# Shaping a nanobody against a bacterial toxin

Our target is a bacterial toxin, or possibly one domain of it. The site lies mostly on its strands, with contributions from helices and loops, including the start of the chain.

Target sequence: MKVKYFDWNREKSVLLKKKRGVSFEELVNVIIEGGLLDIIDHPNKEKFSNQQVFVIEFDDYIYLIPFVEDKEKYFLKTLYPSRKMTKIYLIERRKK

Starting nanobody: QVKLEESGGGLVQAGGSLRLSCAASERIFILASIAWFRQAPGAEREFVAVINWAVGRTYYADSVKGRFTISRDNAKVTVYLQMNNLKREDTAVYFCAVTSSLTGYGRPEEYDYWGQGTQVTVSS

Structure prediction before any mutation:
């Protein structure tokens, strides 16, 4: 089966690690190891139509990675933690 | 190389139900999606439904929404299509297929591997 690869701007991954404590490399490993919870449309469709978002559980928190796709790869645009999605996916959906 | 085998087709009266199965020969890539397409004689292949393997997100063609349900069994590496309230226009050969595309799931060109097809015939 043809498998698309993950790609991203390397300098941005370094910057995100410094500013947000997590890199693209780390979250891609989490996806591969089963920490991907959902793939959703980008919530801001006016600015980011045709982008989707990986919803990833890492370290008991939700990280979001907006991405675009071509025939060879998933290109990661940025990453950020989300308090709102942490509440939805890790608290509300996991009823006690 | 992934091999896909469909089963569960047959003859059914209008209003009836069938469940199709698509068994994969080996583990599916985590971001892969598995879809059902159908093809009536003389027509192009038509998208029916898709499920993302890892997260279970689904999408349906408008013509089958509310009547068909796609699902998966990770342990058996199998995807199902539950078809309820079948209509004569649902008569076709149904194919399952695999893609790594997350946005192009409705286009047959995005699919790398296809099953052999299983015939569904809906009688009056």
């Amino acid at each position: 089966m043809k498998v698309k690869y993950f790609d991203w701007n390397r300098e941005k991954s370094v910057l995100l690690k410094k500013k947000r404590g997590v890199s693209f490399e780390e979250l891609v490993n989490v996806i591969i190891e089963g920490g991907l919870l959902d793939i959703i449309d980008h919530p801001n469709k006016e600015k980011f139509s045709n982008q989707q978002v990986f919803v990833i559980e890492f370290d008991d928190y939700i990280y979001l990675i907006p991405f675009v796709e071509d025939k060879e790869k998933y290109f990661l645009k940025t990453l950020y933690p989300s308090r709102k999605m942490t509440k939805i996916y890790l608290i509300e959906r996991r009823k006690k | 190389q992934v091999k896909l085998e469909e089963s569960g087709g047959g003859l059914v009266q209008a209003g009836g139900s069938l469940r199709l199965s698509c068994a994969a020969s080996e583990r599916i890539f985590i971001l892969a999606s598995i879809a059902w397409f159908r093809q009536a004689p003389g027509a192009e292949r038509e998208f029916v439904a898709v499920i993302n393997w890892a997260v279970g997100r689904t999408y349906y063609a408008d013509s089958v929404k509310g009547r068909f349900t796609i699902s998966r069994d990770n342990a058996k590496v199998t995807v199902y299509l539950q078809m309820n309230n079948l209509k004569r226009e649902d008569t076709a050969v149904y194919f399952c297929a695999v893609t790594s595309s997350l946005t192009g799931y409705g286009r047959p060109e995005e699919y790398d591997y296809w099953g052999q097809g299983t015939q569904v015939t809906v009688s009056s």

Numbering runs sequentially along each chain and follows no antibody scheme. Every structure here, and every gain, loss or tie, is a computational estimate, not a measurement.

Each mutant is built on the best binder so far, the working design, and its swaps are carried forward only if it improves on that design. Swapped positions always belong to the binder, whose binding loops are CDR1, CDR2 and CDR3.

## S100R + S101V + T103R

In CDR3, S100 hydrogen-bonds to target K2 and Y74, S101 grazes target K4 and E69, and T103 lies against target Q52 while bonding to E69. Does this mutant bind more tightly or more loosely than the start?

Result: Far more loosely, by prediction, with no reliable bound arrangement. Bulky arginines may disrupt close hydrogen bonding, though no single swap can be blamed.

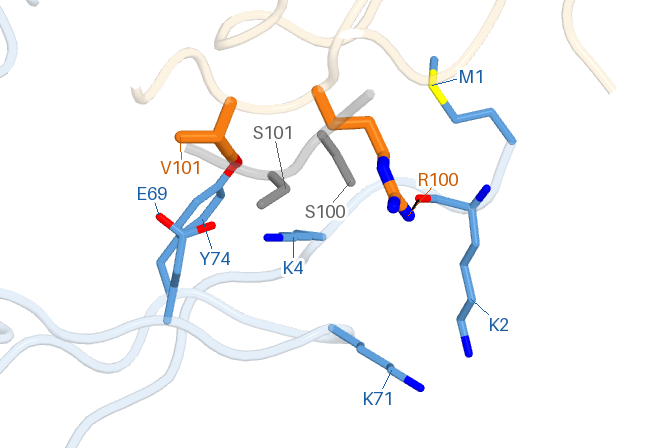
S100R + S101V near target K2, K4, E69 and Y74, with old side chains gray, new ones orange and target residues blue. Here and below, any dashes link polar atoms that lie close in one sampled model; some don't hold up in repeat predictions, and the text doesn't count them.

## F29G + V55T

F29 in CDR1 rests on target M1 and V3, and V55 in CDR2 on target L36, L37 and D38. With glycine and threonine there, does the binder hold on any differently?

Result: Yes, it is predicted to lose hold, and its placement becomes uncertain. Losing the ring, adding a hydroxyl, or both could be responsible.

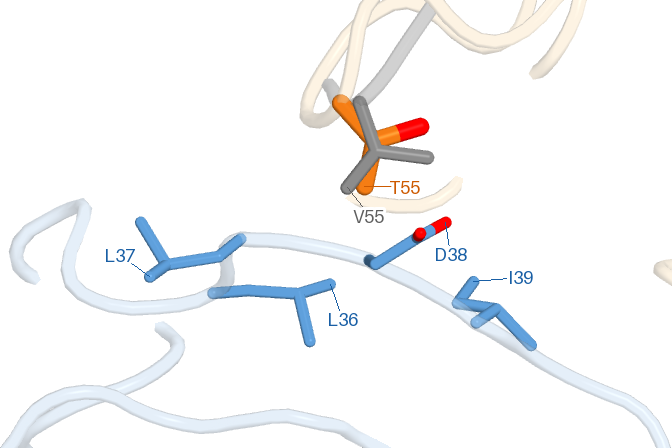
V55T beside target L36, L37, D38 and I39.

## A54W + V55F

In CDR2, A54 only brushes target L36, while V55 covers target L36 through D38. How does a mutant with aromatic rings at both positions fare?

Result: It fares far worse in the calculation, finding no convincing fit. The rings may be too large for the space between loop and target.

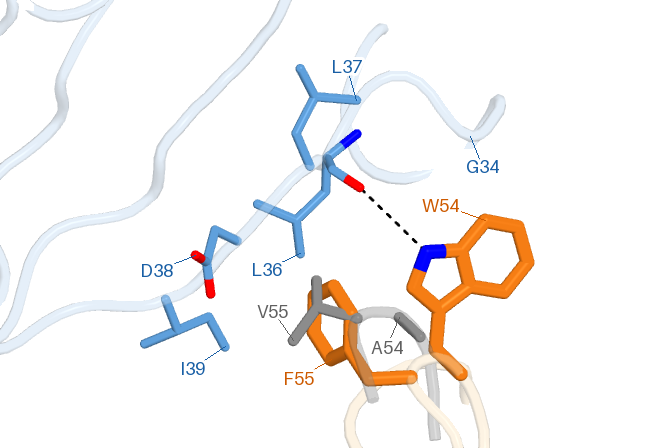
A54W + V55F beside target G34, L36, L37 and D38.

## I30V + L102I + T103S

I30 in CDR1 skims target I31, I32 and G34. In CDR3, L102 sits against target I39, F54, F67 and Y74, and T103 meets target Q52 and E69. Do these conservative swaps tighten binding or loosen it?

Result: Predicted binding tightens, and this becomes the working design. I102 keeps the hydrophobic contacts, S103 keeps the bonds to target E69 but leaves target Q52, and V30 stays peripheral. Binder Y113 replaces S100 in bonding to the target K2 backbone. A better CDR3 fit is plausible, but no swap is isolated.

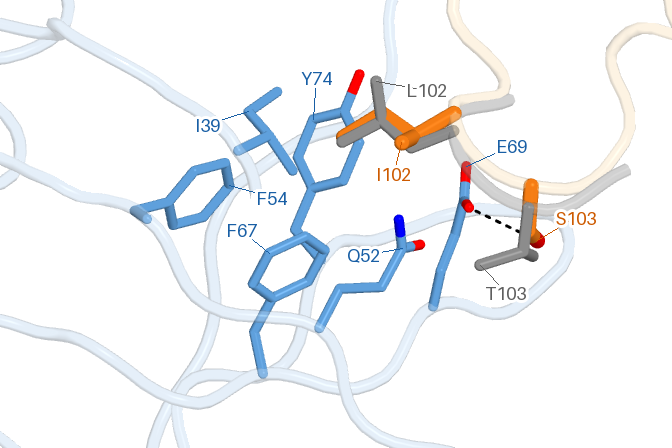
L102I + T103S among target I39, Q52, F54, F67, E69 and Y74.

## S101I

S101 makes only glancing contact with target K4 and E69. Does isoleucine there change the binder's hold?

Result: Yes, the computed hold weakens sharply, and no dependable complex emerges. A branched, greasy side chain probably suits this charged spot poorly. Light contact does not mean a position is free to change.

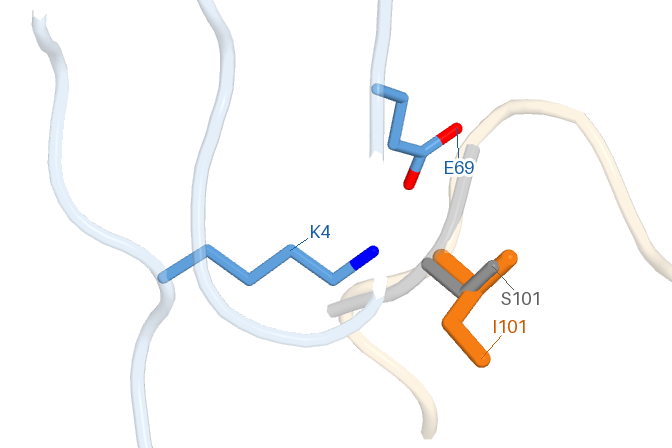
S101I near target K4 and E69.

## S100Q

S100 hydrogen-bonds through its backbone to target Y74. Glutamine offers the same backbone with a longer polar side chain, so how does it fare?

Result: Far worse, the prediction says, with no trustworthy placement. The loop may need a small residue here to bring its backbone close to the target.

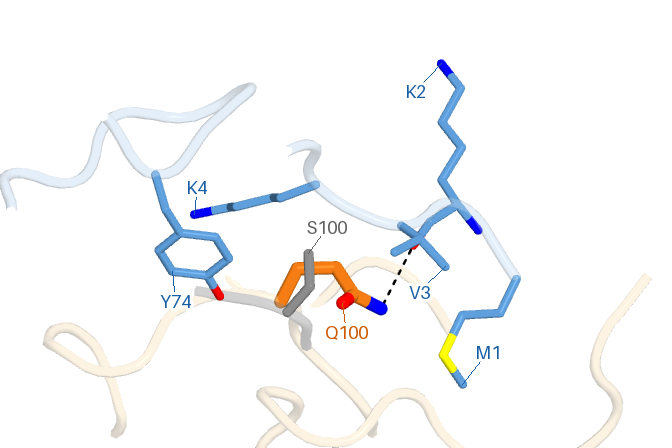
S100Q near target K2, V3, K4 and Y74.

## I102G + D112W

I102 presses against target I39, F54, F67 and Y74, while D112, later in CDR3, just reaches target K2. Is this mutant tighter or looser than the working design?

Result: Much looser in the model, and how it would sit is unclear. Glycine presumably leaves the hydrophobic patch uncovered, although the tryptophan may also do harm.

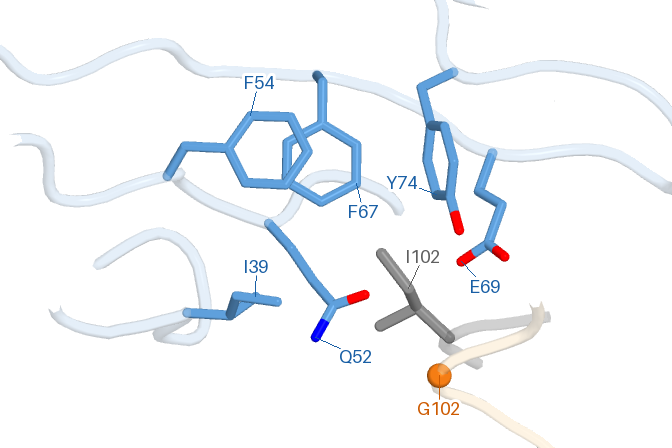
I102G facing target I39, F54, F67 and Y74.

## V98F + I102D + D112E

V98 in CDR3 leans on target M1, I102 covers the hydrophobic patch, and D112 lightly meets target K2. Do these swaps alter the grip?

Result: Yes, the predicted grip falls steeply, with no settled bound structure. Burying aspartate's charge among aromatic rings is a likely cost, but we cannot separate it from the other swaps.

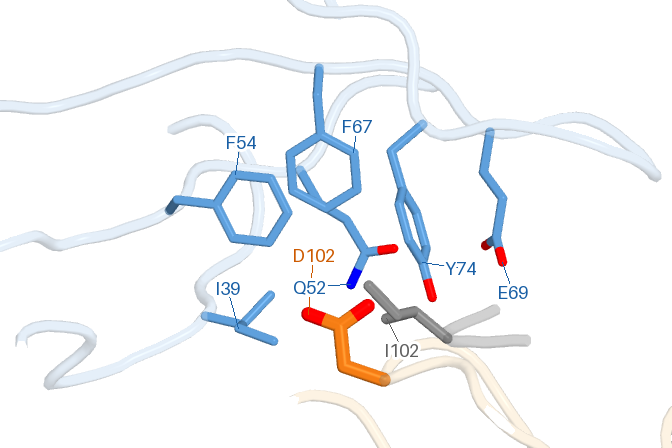
I102D overlaid on the working design's pose, near target I39, F54, F67 and E69.

## R57Y + I102K + S103N

R57 in CDR2 forms a salt bridge with target D38. I102 occupies the hydrophobic patch, and S103 hydrogen-bonds to target E69. How does this combination fare?

Result: It is computed to fare far worse, and its contacts cannot be read reliably. Tyrosine cannot make the salt bridge, lysine brings charge to an oily surface, and asparagine changes the hydrogen-bonding reach. Any of these could matter.

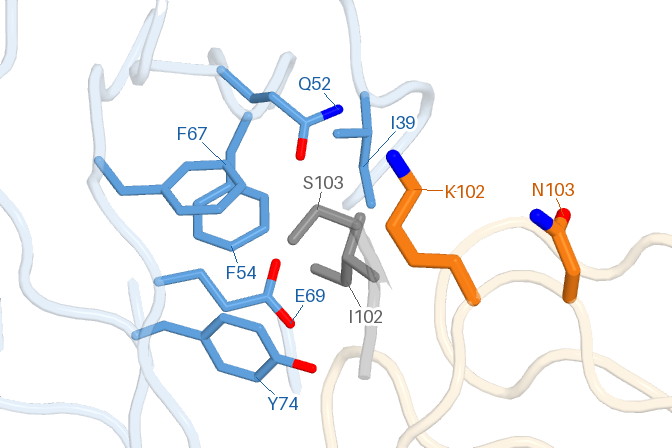
I102K + S103N near target Q52, F54, F67 and E69.

## F29M + V98T + S103T

F29 now touches target M1, V3 and Y74, V98 touches target M1, and S103 bonds to target E69. Should we expect tighter or looser binding from this mutant?

Result: Looser, by prediction. M29 no longer reaches target Y74, T98 hardly meets target M1, and binder Y113 loses its bond to target K2. T103 keeps the E69 bonds, and S100 gains contact with target K4. Thinner hydrophobic packing may explain the decline.

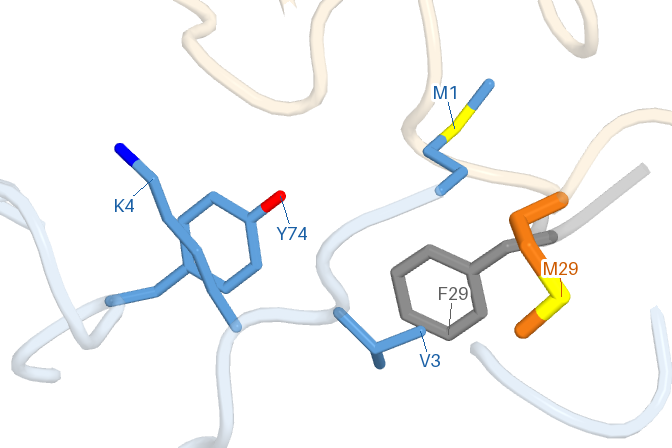
F29M near target M1, V3, K4 and Y74.

## S101D

S101 sits at the edge of contact with the target's positive K4 and negative E69. Does the binder hold on differently with aspartate there?

Result: Yes, it loses hold in the model. D101 forms a salt bridge with target K4 but also lies close to E69, and binder A32 comes off target M1. Repulsion probably outweighs the new attraction, so consider every neighbor before adding a charge.

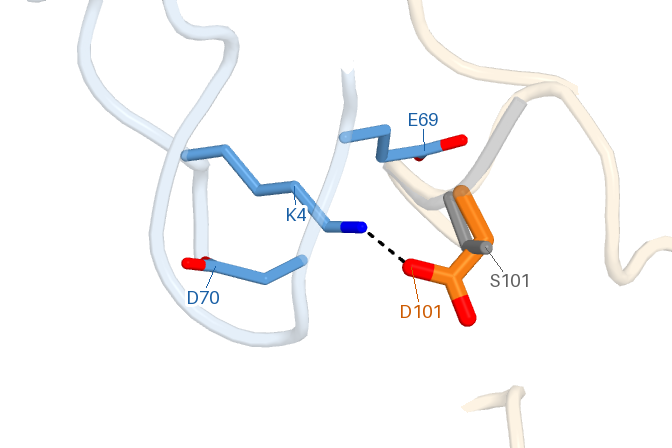
S101D near target K4, E69 and D70.

## I102T

I102 contacts target I39, F54, F67 and Y74, and its backbone bonds to target E69. How does the smaller, more polar threonine fare?

Result: It fares better in the prediction and joins the working design. T102 gives up target F54 and Y74, stays against I39 and F67, and adds side-chain hydrogen bonds to target Q52 and E69. Binder S101 gains a bond to target K4, while A32 and Y113 lose their packing against target M1. Threonine seems to suit a mixed surface, offering a methyl to the oily part and a hydroxyl to the polar rim.

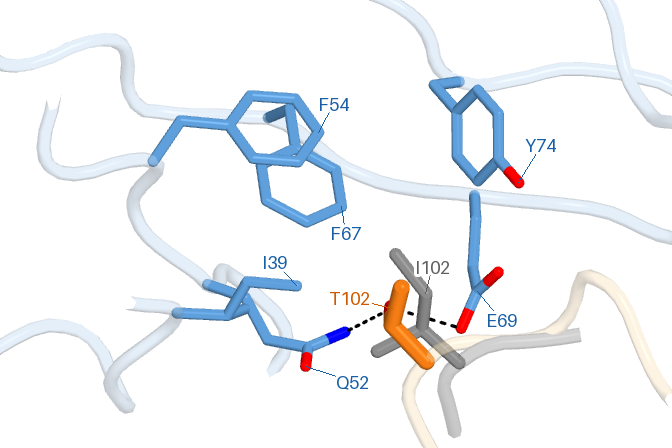
I102T among target I39, Q52, F54, F67, E69 and Y74.

## V55T

V55 lies along target L36, L37 and D38. Threonine has nearly the same shape, with a hydroxyl replacing a methyl. On its own, does this swap tighten or loosen binding?

Result: It loosens predicted binding. T55 keeps the same neighbors, while binder S103 loses its backbone bond to target E69 and Y113 regains target M1. The local contacts do not explain the loss.

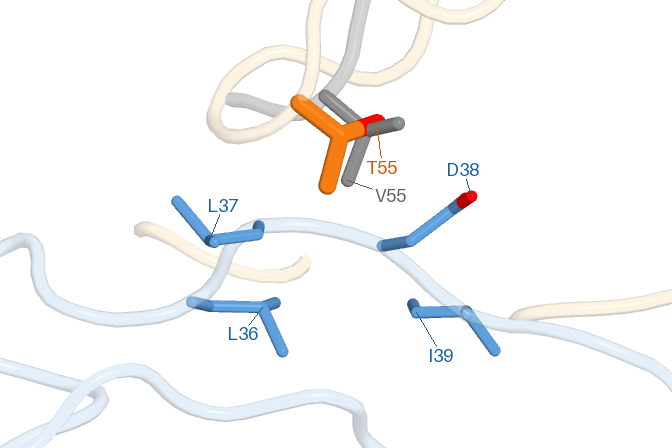
V55T against target L36, L37 and D38.

## F29Y + S101D

F29 now nestles against target V3, F6 and Y74, and S101 hydrogen-bonds to target K4. Does this pair of swaps change the hold?

Result: Yes, the modelled hold is much weaker. Y29 touches target M1 and V3 and bonds to the K4 backbone, but leaves F6 and Y74. D101 again pairs with target K4 close to E69, and binder Y113 picks up target M1. Lost aromatic packing may compound the charge repulsion.

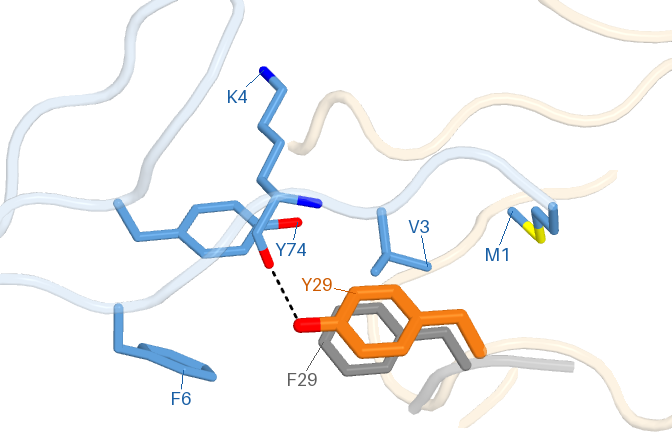
F29Y near target M1, V3, K4, F6 and Y74.

## L31A + S103V

L31 in CDR1 fits against the rings of target F6, F54 and Y74. S103 bonds to target E69 through side chain and backbone. How does this mutant compare?

Result: It fares far worse by computation, with no credible docking arrangement. Alanine probably falls short of the rings, and valine has no hydroxyl to offer target E69. Their separate costs are unknown.

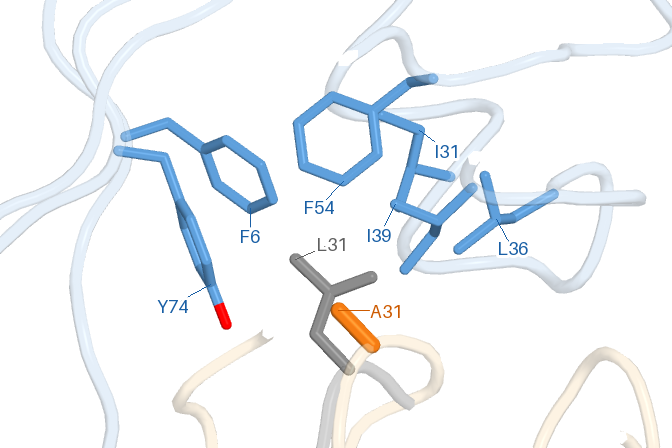
L31A facing target F6, F54 and Y74.

## L31G + S100D

L31 contacts those same rings, while S100 rests on target V3 and bonds through its backbone to target Y74. Is binding tighter or looser with glycine and aspartate?

Result: Far looser, as predicted by the calculation, which leaves the binder's position unresolved. Removing leucine likely sacrifices packing, and aspartate may crowd the close approach of CDR3.

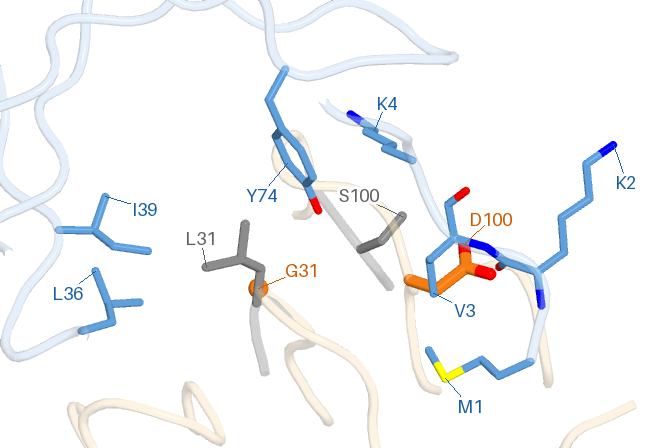
L31G + S100D overlaid on the working design's pose, near target K2, V3, K4 and Y74.

## N52Q + Y113V

The binder's N52, in CDR2, has no lasting contact with the target, and Y113 in CDR3 bonds to the target K2 backbone. Does this mutant hold on any differently?

Result: Yes, it is predicted to hold on better, and it becomes the working design. V113 settles against target M1, and binder Q52 just brushes target I39. Binder A32 regains target M1, S100 regains its bond to target K2, and binder Q1 replaces E26 in bonding to the M1 backbone. The smaller valine may let the start of the target chain fit more snugly, but neither swap is tested alone.

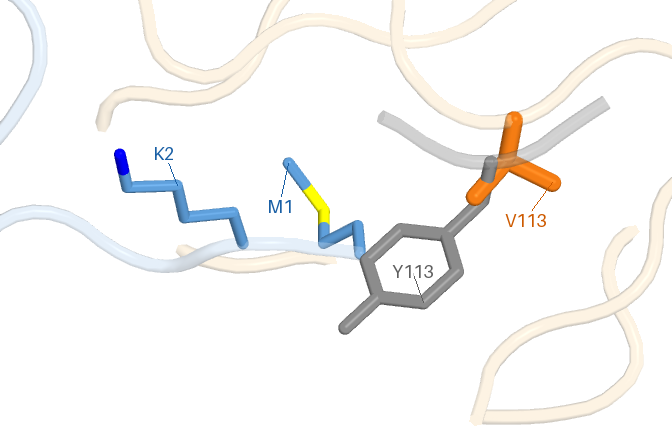
Y113V beside target M1 and K2.

## V55T with Q52 and V113 in the binder

V55 still rests on target L36, L37 and D38. How does threonine fare in the updated working design?

Result: It fares about equally in the prediction, so valine stays. T55 touches the same residues. The swap was costly earlier, which suggests that its effect depends on the rest of the binder.

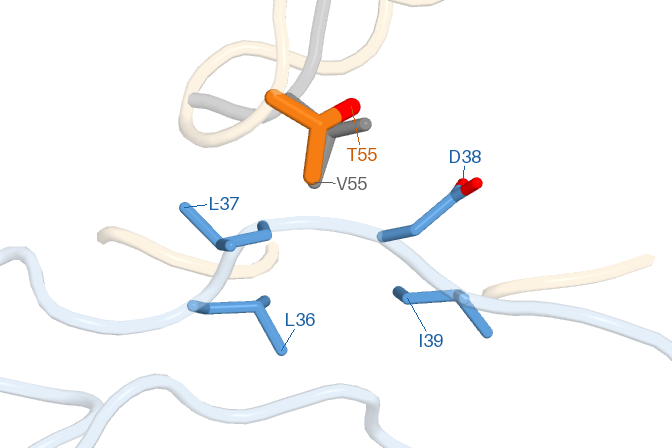
V55T alongside target L36, L37, D38 and I39.

## The final design

The best design carries I30V + N52Q + L102T + T103S + Y113V, with position 102 passing through isoleucine on the way. It is predicted to bind far better than the start, through a confidently modelled interface.

Final sequence: QVKLEESGGGLVQAGGSLRLSCAASERIFVLASIAWFRQAPGAEREFVAVIQWAVGRTYYADSVKGRFTISRDNAKVTVYLQMNNLKREDTAVYFCAVTSSTSGYGRPEEYDVWGQGTQVTVSS

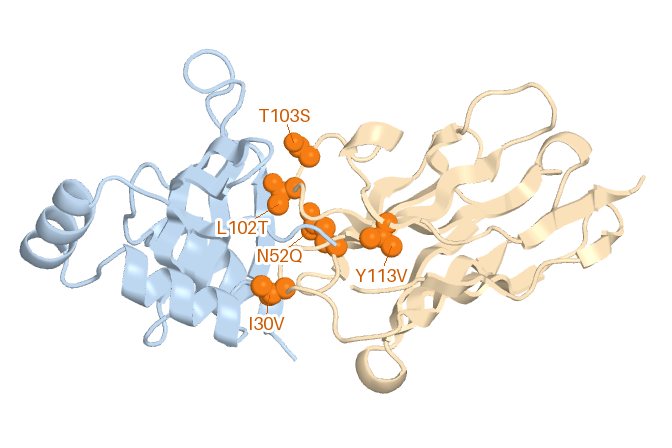
The whole final complex, with the target pale blue, the binder pale orange and side chains that differ from the start as orange spheres.

## What this target wants from a binder

The predictions favor small hydroxyl-bearing residues from binder position 100 to 103. S100 bonds to target K2 and Y74, S101 to target K4, and S103 to target E69. Leucine and isoleucine both serve at 102, but threonine does best, apparently by combining packing against target I39 and F67 with bonds to target Q52 and E69.

Around that stretch, they favor hydrophobic side chains: F29 against target V3 and Y74, L31 against target F6, F54 and Y74, and compact A32, V98 and V113 around target M1. In CDR2, V55 covers target L36 through D38, where threonine at best ties, and R57 supplies a positive partner for target D38. Apart from position 55, support for these choices comes from modelled contacts and combined swaps.

The clearest things to avoid are glutamine at 100 and isoleucine or aspartate at 101, each predicted to weaken binding alone. Combined swaps also warn, less specifically, against glycine or charge at 102, trimming L31, replacing F29, and placing large rings at 54 and 55.